# Mutating a nanobody against ribonuclease P protein

The target is the ribonuclease P protein component from Chloroflexota.

Target sequence: MRKQLRLRRAKDFARLRQQGQTIRHPLMILSLLPNDLPYNRYGIITSKRLGNAVKRNRTRRLIREAVRLLHDGLKQGYDVVIITRHESVGKPYKVIQEAVYQLFLRVNLVKENK

Starting nanobody, numbered sequentially along the chain: QVQLQESGGGLVQAGGSLRLSCAASGRLFGRYTAGWFRQAPGKEREFVAAVFGYTGLTYNADSVKGRFTISRDNAKNTVSLQMNSLKPEDTAVYYCAALLGFGFRASDVLYWGQGTQVTVSS

Predicted structure:
Amino acid sequence: MRKQLRLRRAKDFARLRQQGQTIRHPLMILSLLPNDLPYNRYGIITSKRLGNAVKRNRTRRLIREAVRLLHDGLKQGYDVVIITRHESVGKPYKVIQEAVYQLFLRVNLVKENK
Amino acid sequence: QVQLQESGGGLVQAGGSLRLSCAASGRLFGRYTAGWFRQAPGKEREFVAAVFGYTGLTYNADSVKGRFTISRDNAKNTVSLQMNSLKPEDTAVYYCAALLGFGFRASDVLYWGQGTQVTVSS
């Protein structure tokens, strides 16, 4: 995922937490807020309570890959944070991929068919 | 606005096979998880099988694992359930369903079909 598409600053995460639309899913939580950019930015939060660094890094990598594959099919101009829940640890990639897709579908970010 | 219509139900002997089909209307059906639920007399609707809209990953209830196969054809806007090695306890009304979410509960279903009867004689 390109560096400019990553949400990094603490103030951007705080703005999302305070003002964002939030959707819950058994495997993860998605928060969404419009930005002033022609592209989406993405952040992924994993808590230390999910497990050791290896498990957390695997989960983050799977979500990042799922988002990367979906990015061009999404409406642009939003900051997005995905917060992992402990049920996501150990899930196969296709389960994570479907969860990410369904969250974007629920918030109406998936582009209409062409 | 998804409308679902099941077909392929009927009477079959134990050990036999049936193939259920579900025709969907609506241009966005392929985005939904498609599933089958069933309801035996005096019981609640229970999950049978599902196939995800995006990844195509499938799930089966434990009671039908290895015997039933769900598949979908997004070009024809259909979902099918191949039922092999049928048992009398598989007797039920089978419902096609469109849903979003995980856990495959009847409460997650957004659109139901009208149902088709499957009867397995001993």

Nothing here was tested at the bench, and all structures and effects on binding are computed predictions.

## Y54->W + L100->H

In the binder's CDR2, Y54 rests against target L70, Q97 and Y101, and its backbone hydrogen-bonds to E98. In CDR3, L100 touches target L105. What does Y54->W + L100->H do?

Prediction: The mutant badly underperforms the starting design in silico, so the start remains the baseline. No reliable pose emerges. The larger indole may fit poorly, or histidine may be too polar beside a leucine, but the effects cannot be separated.

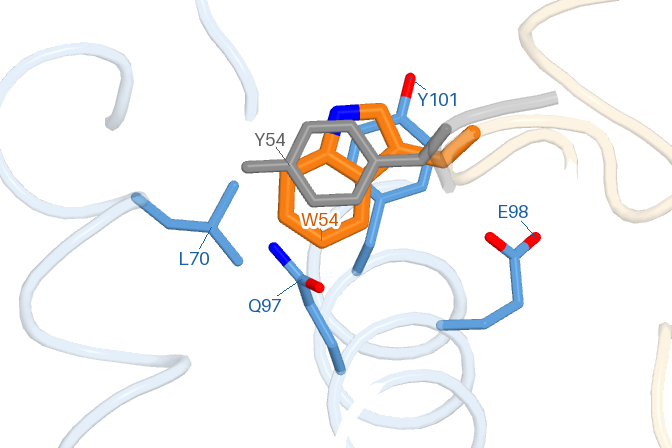
Y54->W beside target L70, Q97, E98 and Y101, with the old side chain gray, the new one orange and target residues blue. In every panel, a dashed line is a polar contact in that particular model; only those that persist from model to model count as bonds in the text.

## G53->S + L100->D

Binder G53, in CDR2, makes a backbone hydrogen bond to target E98, while L100 lies against target L105. How does G53->S + L100->D fare?

Prediction: The calculation favors this mutant, which becomes the baseline. S53 keeps the backbone bond and adds hydrogen bonds to target E98 and Q102, and D100 forms a salt bridge with target R106. Binder F102 gains contact with target R24, L103 and R106, although binder G101 loses its bond to Q102. The new polar pairings plausibly help, but this mutant alone cannot say which matters.

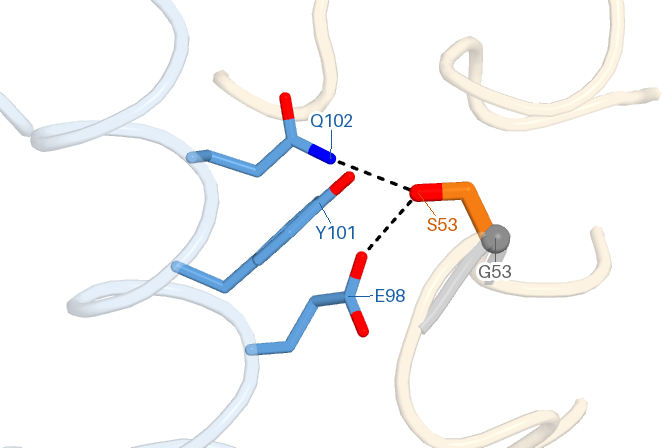
G53->S with target E98, Y101 and Q102.

## F102->L

The ring of binder F102, in CDR3, sits between target I23, R24, H25 and P26 on one side and the helical Q102, L103 and R106 on the other. What follows from F102->L?

Prediction: It underperforms in silico and is dropped. The leucine still meets target H25, but otherwise shifts to L27, V95, E98 and A99. Hydrophobicity alone seems insufficient here, and a broad, flat ring probably spans the site better.

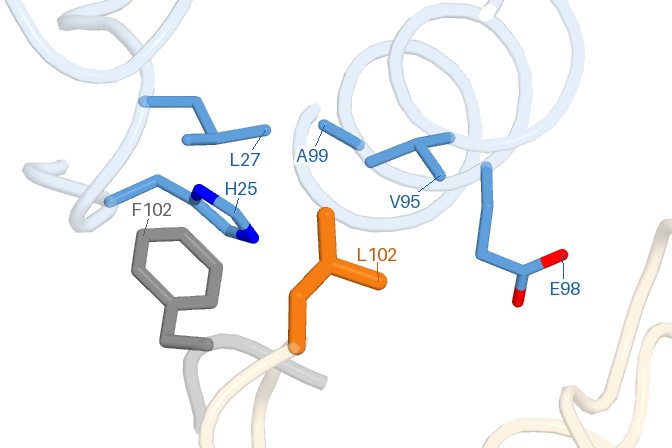
F102->L near target H25, L27, V95, E98 and A99, with the old binder laid onto the new pose.

## L57->W

Binder L57, in CDR2, leans on target K94. How does L57->W compare with the baseline?

Prediction: The mutant outperforms it in silico, and W57 is carried forward. The indole covers target P92 and V95 as well as K94, probably burying more nonpolar surface where the loop meets the helix. Binder F52 also reaches V95, T55 bonds to the backbone of target K94, and the R31 backbone bonds to target Q102.

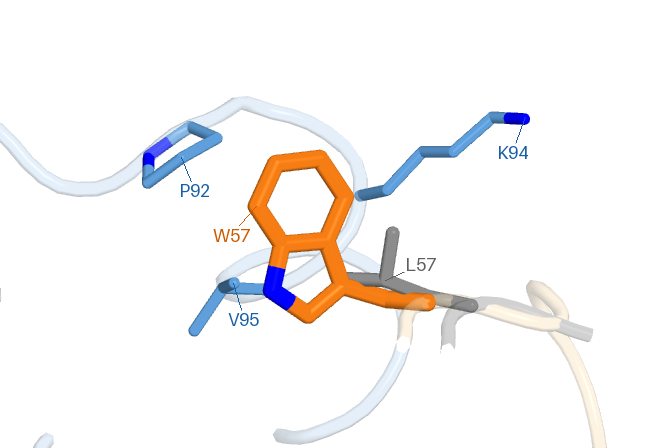
L57->W with target P92, K94 and V95.

## R31->S + S53->F

In CDR1, binder R31 lies against target L105 and bonds to Q102 through its backbone. Binder S53 hydrogen-bonds to target E98 and Q102. What comes of R31->S + S53->F?

Prediction: The pair is disfavored by the calculation, and the baseline stands. S31 keeps its backbone bond but loses L105. F53 holds its backbone bond to E98 and trades the serine's other bonds for contact with target Y101. Binder F102 slides from target P26 and R106 toward E98 and A99, suggesting a disturbed fit that either mutation could cause.

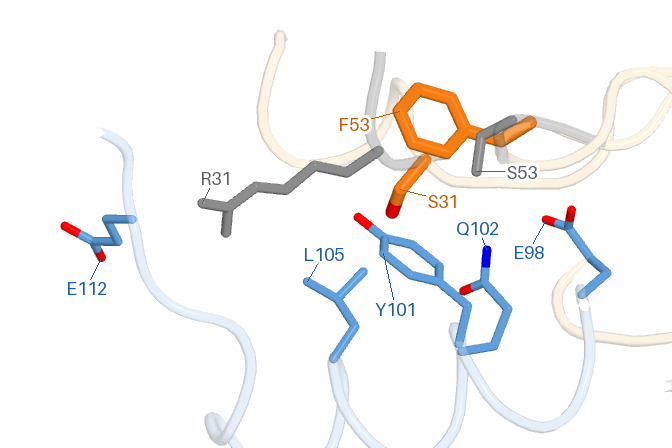
R31->S + S53->F with target E98, Y101, Q102 and L105.

## S53->E + Y54->K

Binder S53 and Y54 both make backbone bonds to target E98. The serine also bonds to Q102, and the tyrosine touches L70, Q97 and Y101. What is the effect of S53->E + Y54->K?

Prediction: The calculation strongly disfavors the mutant, which has no dependable pose and is set aside. Glutamate would bring negative charge close to target E98, while lysine removes an aromatic surface. Either could be responsible.

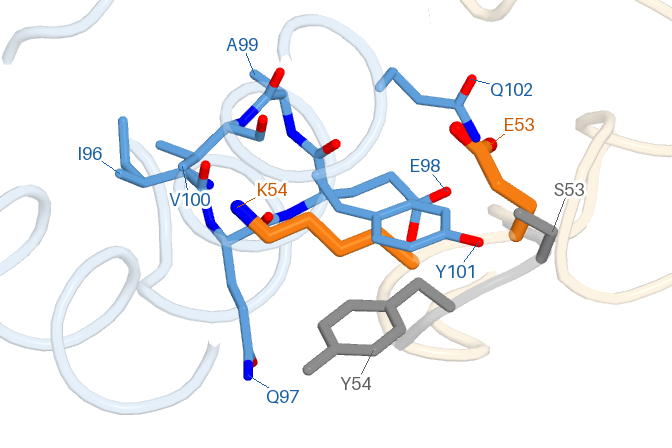
S53->E + Y54->K laid onto the earlier pose, near target Q97, E98, Y101 and Q102.

## F102->T

Binder F102 reaches from the target's strand at I23 to H25 across to helical Q102, L103 and R106. What happens with F102->T?

Prediction: This mutant underperforms in silico, so phenylalanine stays. Threonine retains only target H25 and is probably too short to bridge the site. CDR2 changes too, with T55 losing its bond to target K94 and W57 leaving P92.

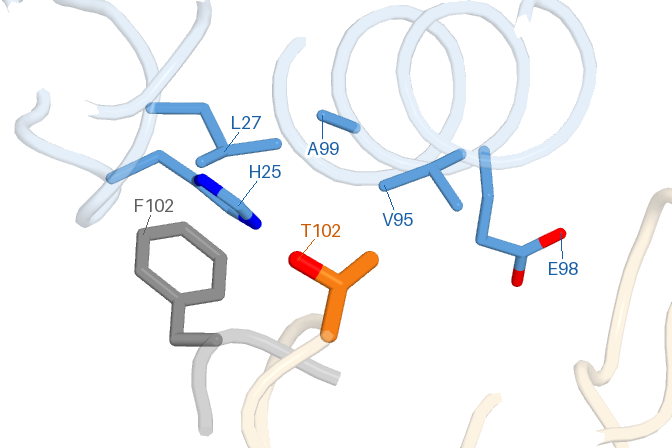
F102->T near target H25, L27, V95, E98 and A99, with the old binder laid onto the new pose.

## R31->E

Binder R31 contacts target L105 and makes a backbone bond to Q102. Where does R31->E leave the design?

Prediction: It is heavily disfavored by the calculation and is not kept. The nanobody adopts a different pose, in which E31 only grazes target K94. Arginine's long side chain may suit L105 better, but the earlier contacts do not explain why the whole binder moves.

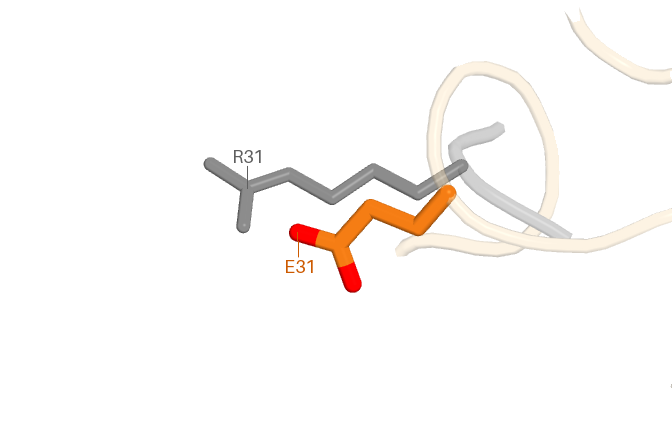
R31->E, with the old binder laid onto the new pose and no target residue close enough to draw.

## W57->A

Binder W57 lies over target P92, K94 and V95. What does the calculation make of W57->A?

Prediction: The mutation is disfavored, and tryptophan is retained. Alanine makes no lasting contact, and binder T55 loses its bond to the target K94 backbone. That bond arrived with W57, so the large ring may also help seat CDR2.

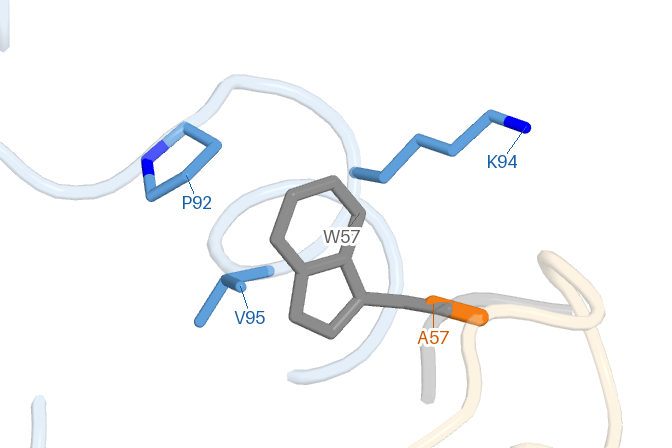
W57->A with target P92, K94 and V95.

## S53->G + G101->A

Binder S53 bonds to target E98 and Q102, while binder G101, in CDR3, only brushes target H25. How does S53->G + G101->A perform?

Prediction: It outperforms the baseline in silico and replaces it. G53 keeps the backbone bond to E98, and the new A101 methyl rests on target Q102. The CDR1 backbone bond to Q102 passes from R31 to G30. Alanine may fill a small gap or stiffen CDR3, though neither mutation is tested alone. The serine's extra bonds appear dispensable in this setting.

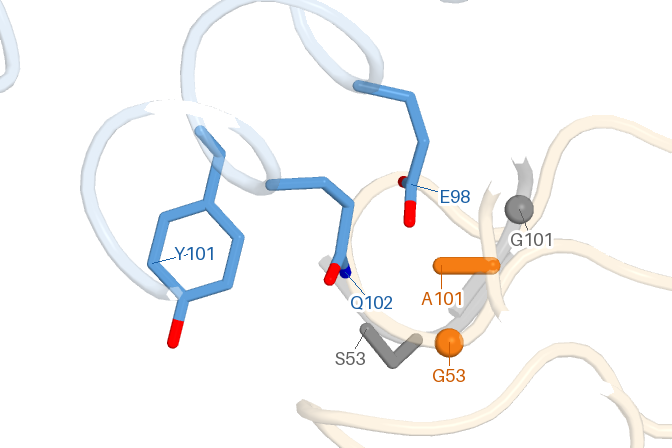
S53->G + G101->A with target E98, Y101 and Q102.

## F102->T beside A101

With A101 next door, binder F102 still touches target I23 to P26, Q102, L103 and R106. What does F102->T do in this baseline?

Prediction: Again it underperforms in silico and is discarded. Threonine makes only glancing contact with target P26 and R106, suggesting that the neighboring alanine cannot make up for the ring.

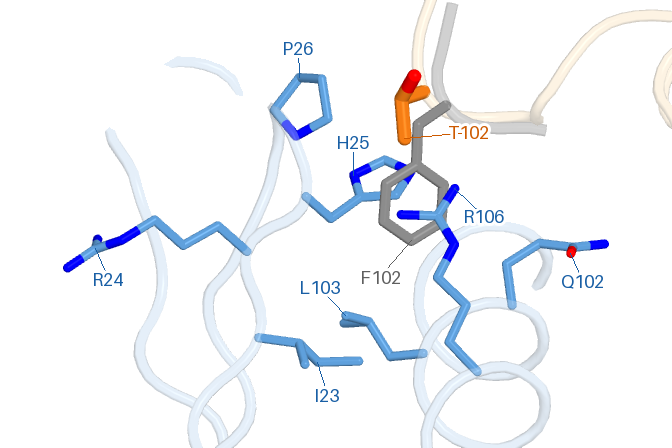
F102->T with target I23, R24, H25, P26, Q102, L103 and R106.

## F52->Y + D100->V

Binder F52, in CDR2, sits against target V95 and E98, and D100 pairs with target R106. What results from F52->Y + D100->V?

Prediction: The calculation disfavors the combination, leaving the baseline unchanged. Y52 keeps the same partners, but V100 has no stable contact. Binder F102 loses target L103 and R106, and W57 loses P92. The missing salt bridge is the likelier cause, although the added hydroxyl could contribute.

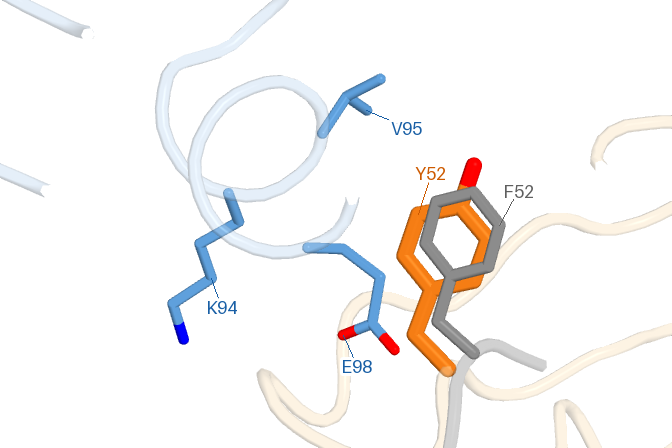
F52->Y with target K94, V95 and E98.

## T55->A + F102->N

In CDR2, binder T55 nestles against target K94, Q97 and E98, hydrogen-bonding to E98 and the K94 backbone. Binder F102 fills the space between target strand and helix. How does T55->A + F102->N turn out?

Prediction: The mutant underperforms by a wide margin in silico, yields no trustworthy pose and is dropped. Removing the threonine hydroxyl and the aromatic ring probably weakens both loops' predicted hold, though each mutation's share is unknown.

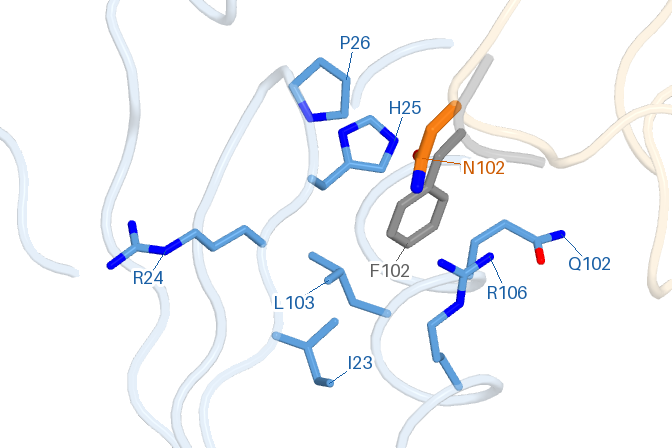
F102->N laid onto the earlier pose, among target I23 to P26, Q102, L103 and R106.

## Y54->L

Binder Y54 now touches target Q97 and Y101, with its backbone bonded to E98. What is the outcome of Y54->L?

Prediction: Leucine is disfavored by the calculation, so tyrosine remains. L54 keeps the same partners, while CDR1 rearranges: G30 loses its bond to target Q102, and R31 gains contacts with target Y101, Q102 and K111. These contacts do not readily explain the result, but an aromatic ring may suit Y101 better.

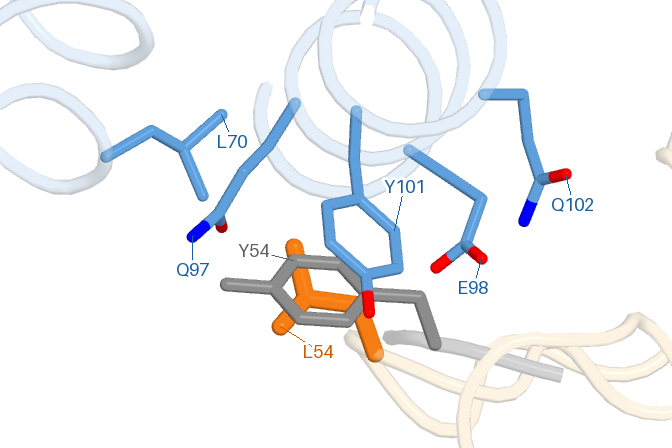
Y54->L with target L70, Q97, E98, Y101 and Q102.

## G53->R + Y54->N

The backbones of binder G53 and Y54 both bond to target E98, and the tyrosine lies on Q97 and Y101. What does G53->R + Y54->N bring?

Prediction: This mutant is strongly disfavored by the calculation and goes no further. It has no credible pose. Although arginine could in principle pair with E98, its bulk may crowd the loop, and asparagine offers little of tyrosine's packing surface.

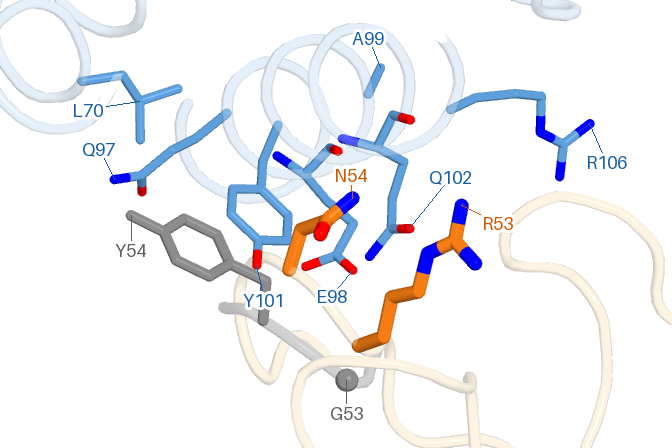
G53->R + Y54->N laid onto the earlier pose, near target Q97, E98, Y101 and Q102.

## Y54->R + G56->D

Binder Y54 contacts target Q97, E98 and Y101, while G56, also in CDR2, just skims E98. How does Y54->R + G56->D do?

Prediction: It severely underperforms in silico, with no convincing pose, and the baseline holds. Aspartate may repel target E98 or strain a turn that suits glycine, and the loss of the tyrosine ring may add to the cost.

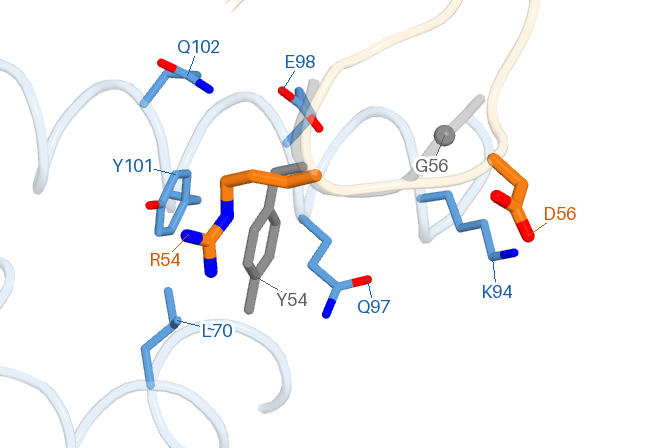
Y54->R + G56->D laid onto the earlier pose, near target K94, Q97, E98 and Y101.

## D100->L

Binder D100 forms a salt bridge with target R106. What does D100->L, a return to the starting residue, do?

Prediction: The calculation disfavors it, and aspartate stays. Leucine hardly reaches R106, binder A101 loses target Q102, and binder F102 loses Q102 and L103. This single mutation supports the idea that the charge pair positions CDR3.

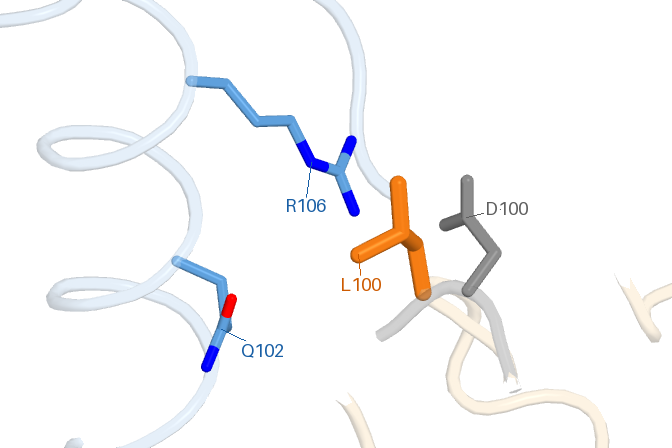
D100->L with target Q102 and R106.

## What the target wants

The best design carries L57->W + L100->D + G101->A. It far outperforms the start in silico, and its interface is predicted with confidence.

Final sequence: QVQLQESGGGLVQAGGSLRLSCAASGRLFGRYTAGWFRQAPGKEREFVAAVFGYTGWTYNADSVKGRFTISRDNAKNTVSLQMNSLKPEDTAVYYCAALDAFGFRASDVLYWGQGTQVTVSS

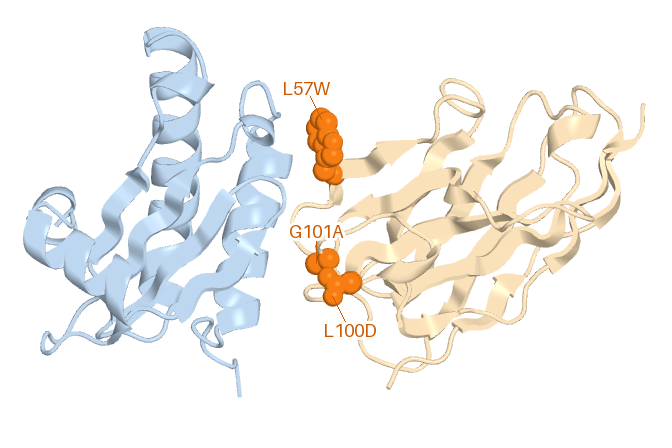
The final complex, with the target pale blue, the binder pale orange and side chains that differ from the start as orange spheres.

The predictions favor a binder that lies along the target's helical face from K94 to R106. In CDR2, they favor keeping the G53, Y54 and T55 backbones and the T55 hydroxyl available to bond with target E98. Binder position 54 does best with tyrosine against target Y101, and position 57 with tryptophan over P92, K94 and V95, beside F52.

In CDR3, the preferred pattern is aspartate at 100 to pair with target R106, alanine at 101 against Q102, and phenylalanine at 102 between strand and helix. In CDR1, it keeps R31 against target L105.

The calculations argue against smaller side chains at binder positions 57 and 102, a hydrophobic residue at 100, glutamate at 31 and leucine at 54. Bulky or charged replacements at 53, 54 and 56 also fare poorly, although they were only tried in pairs of mutations.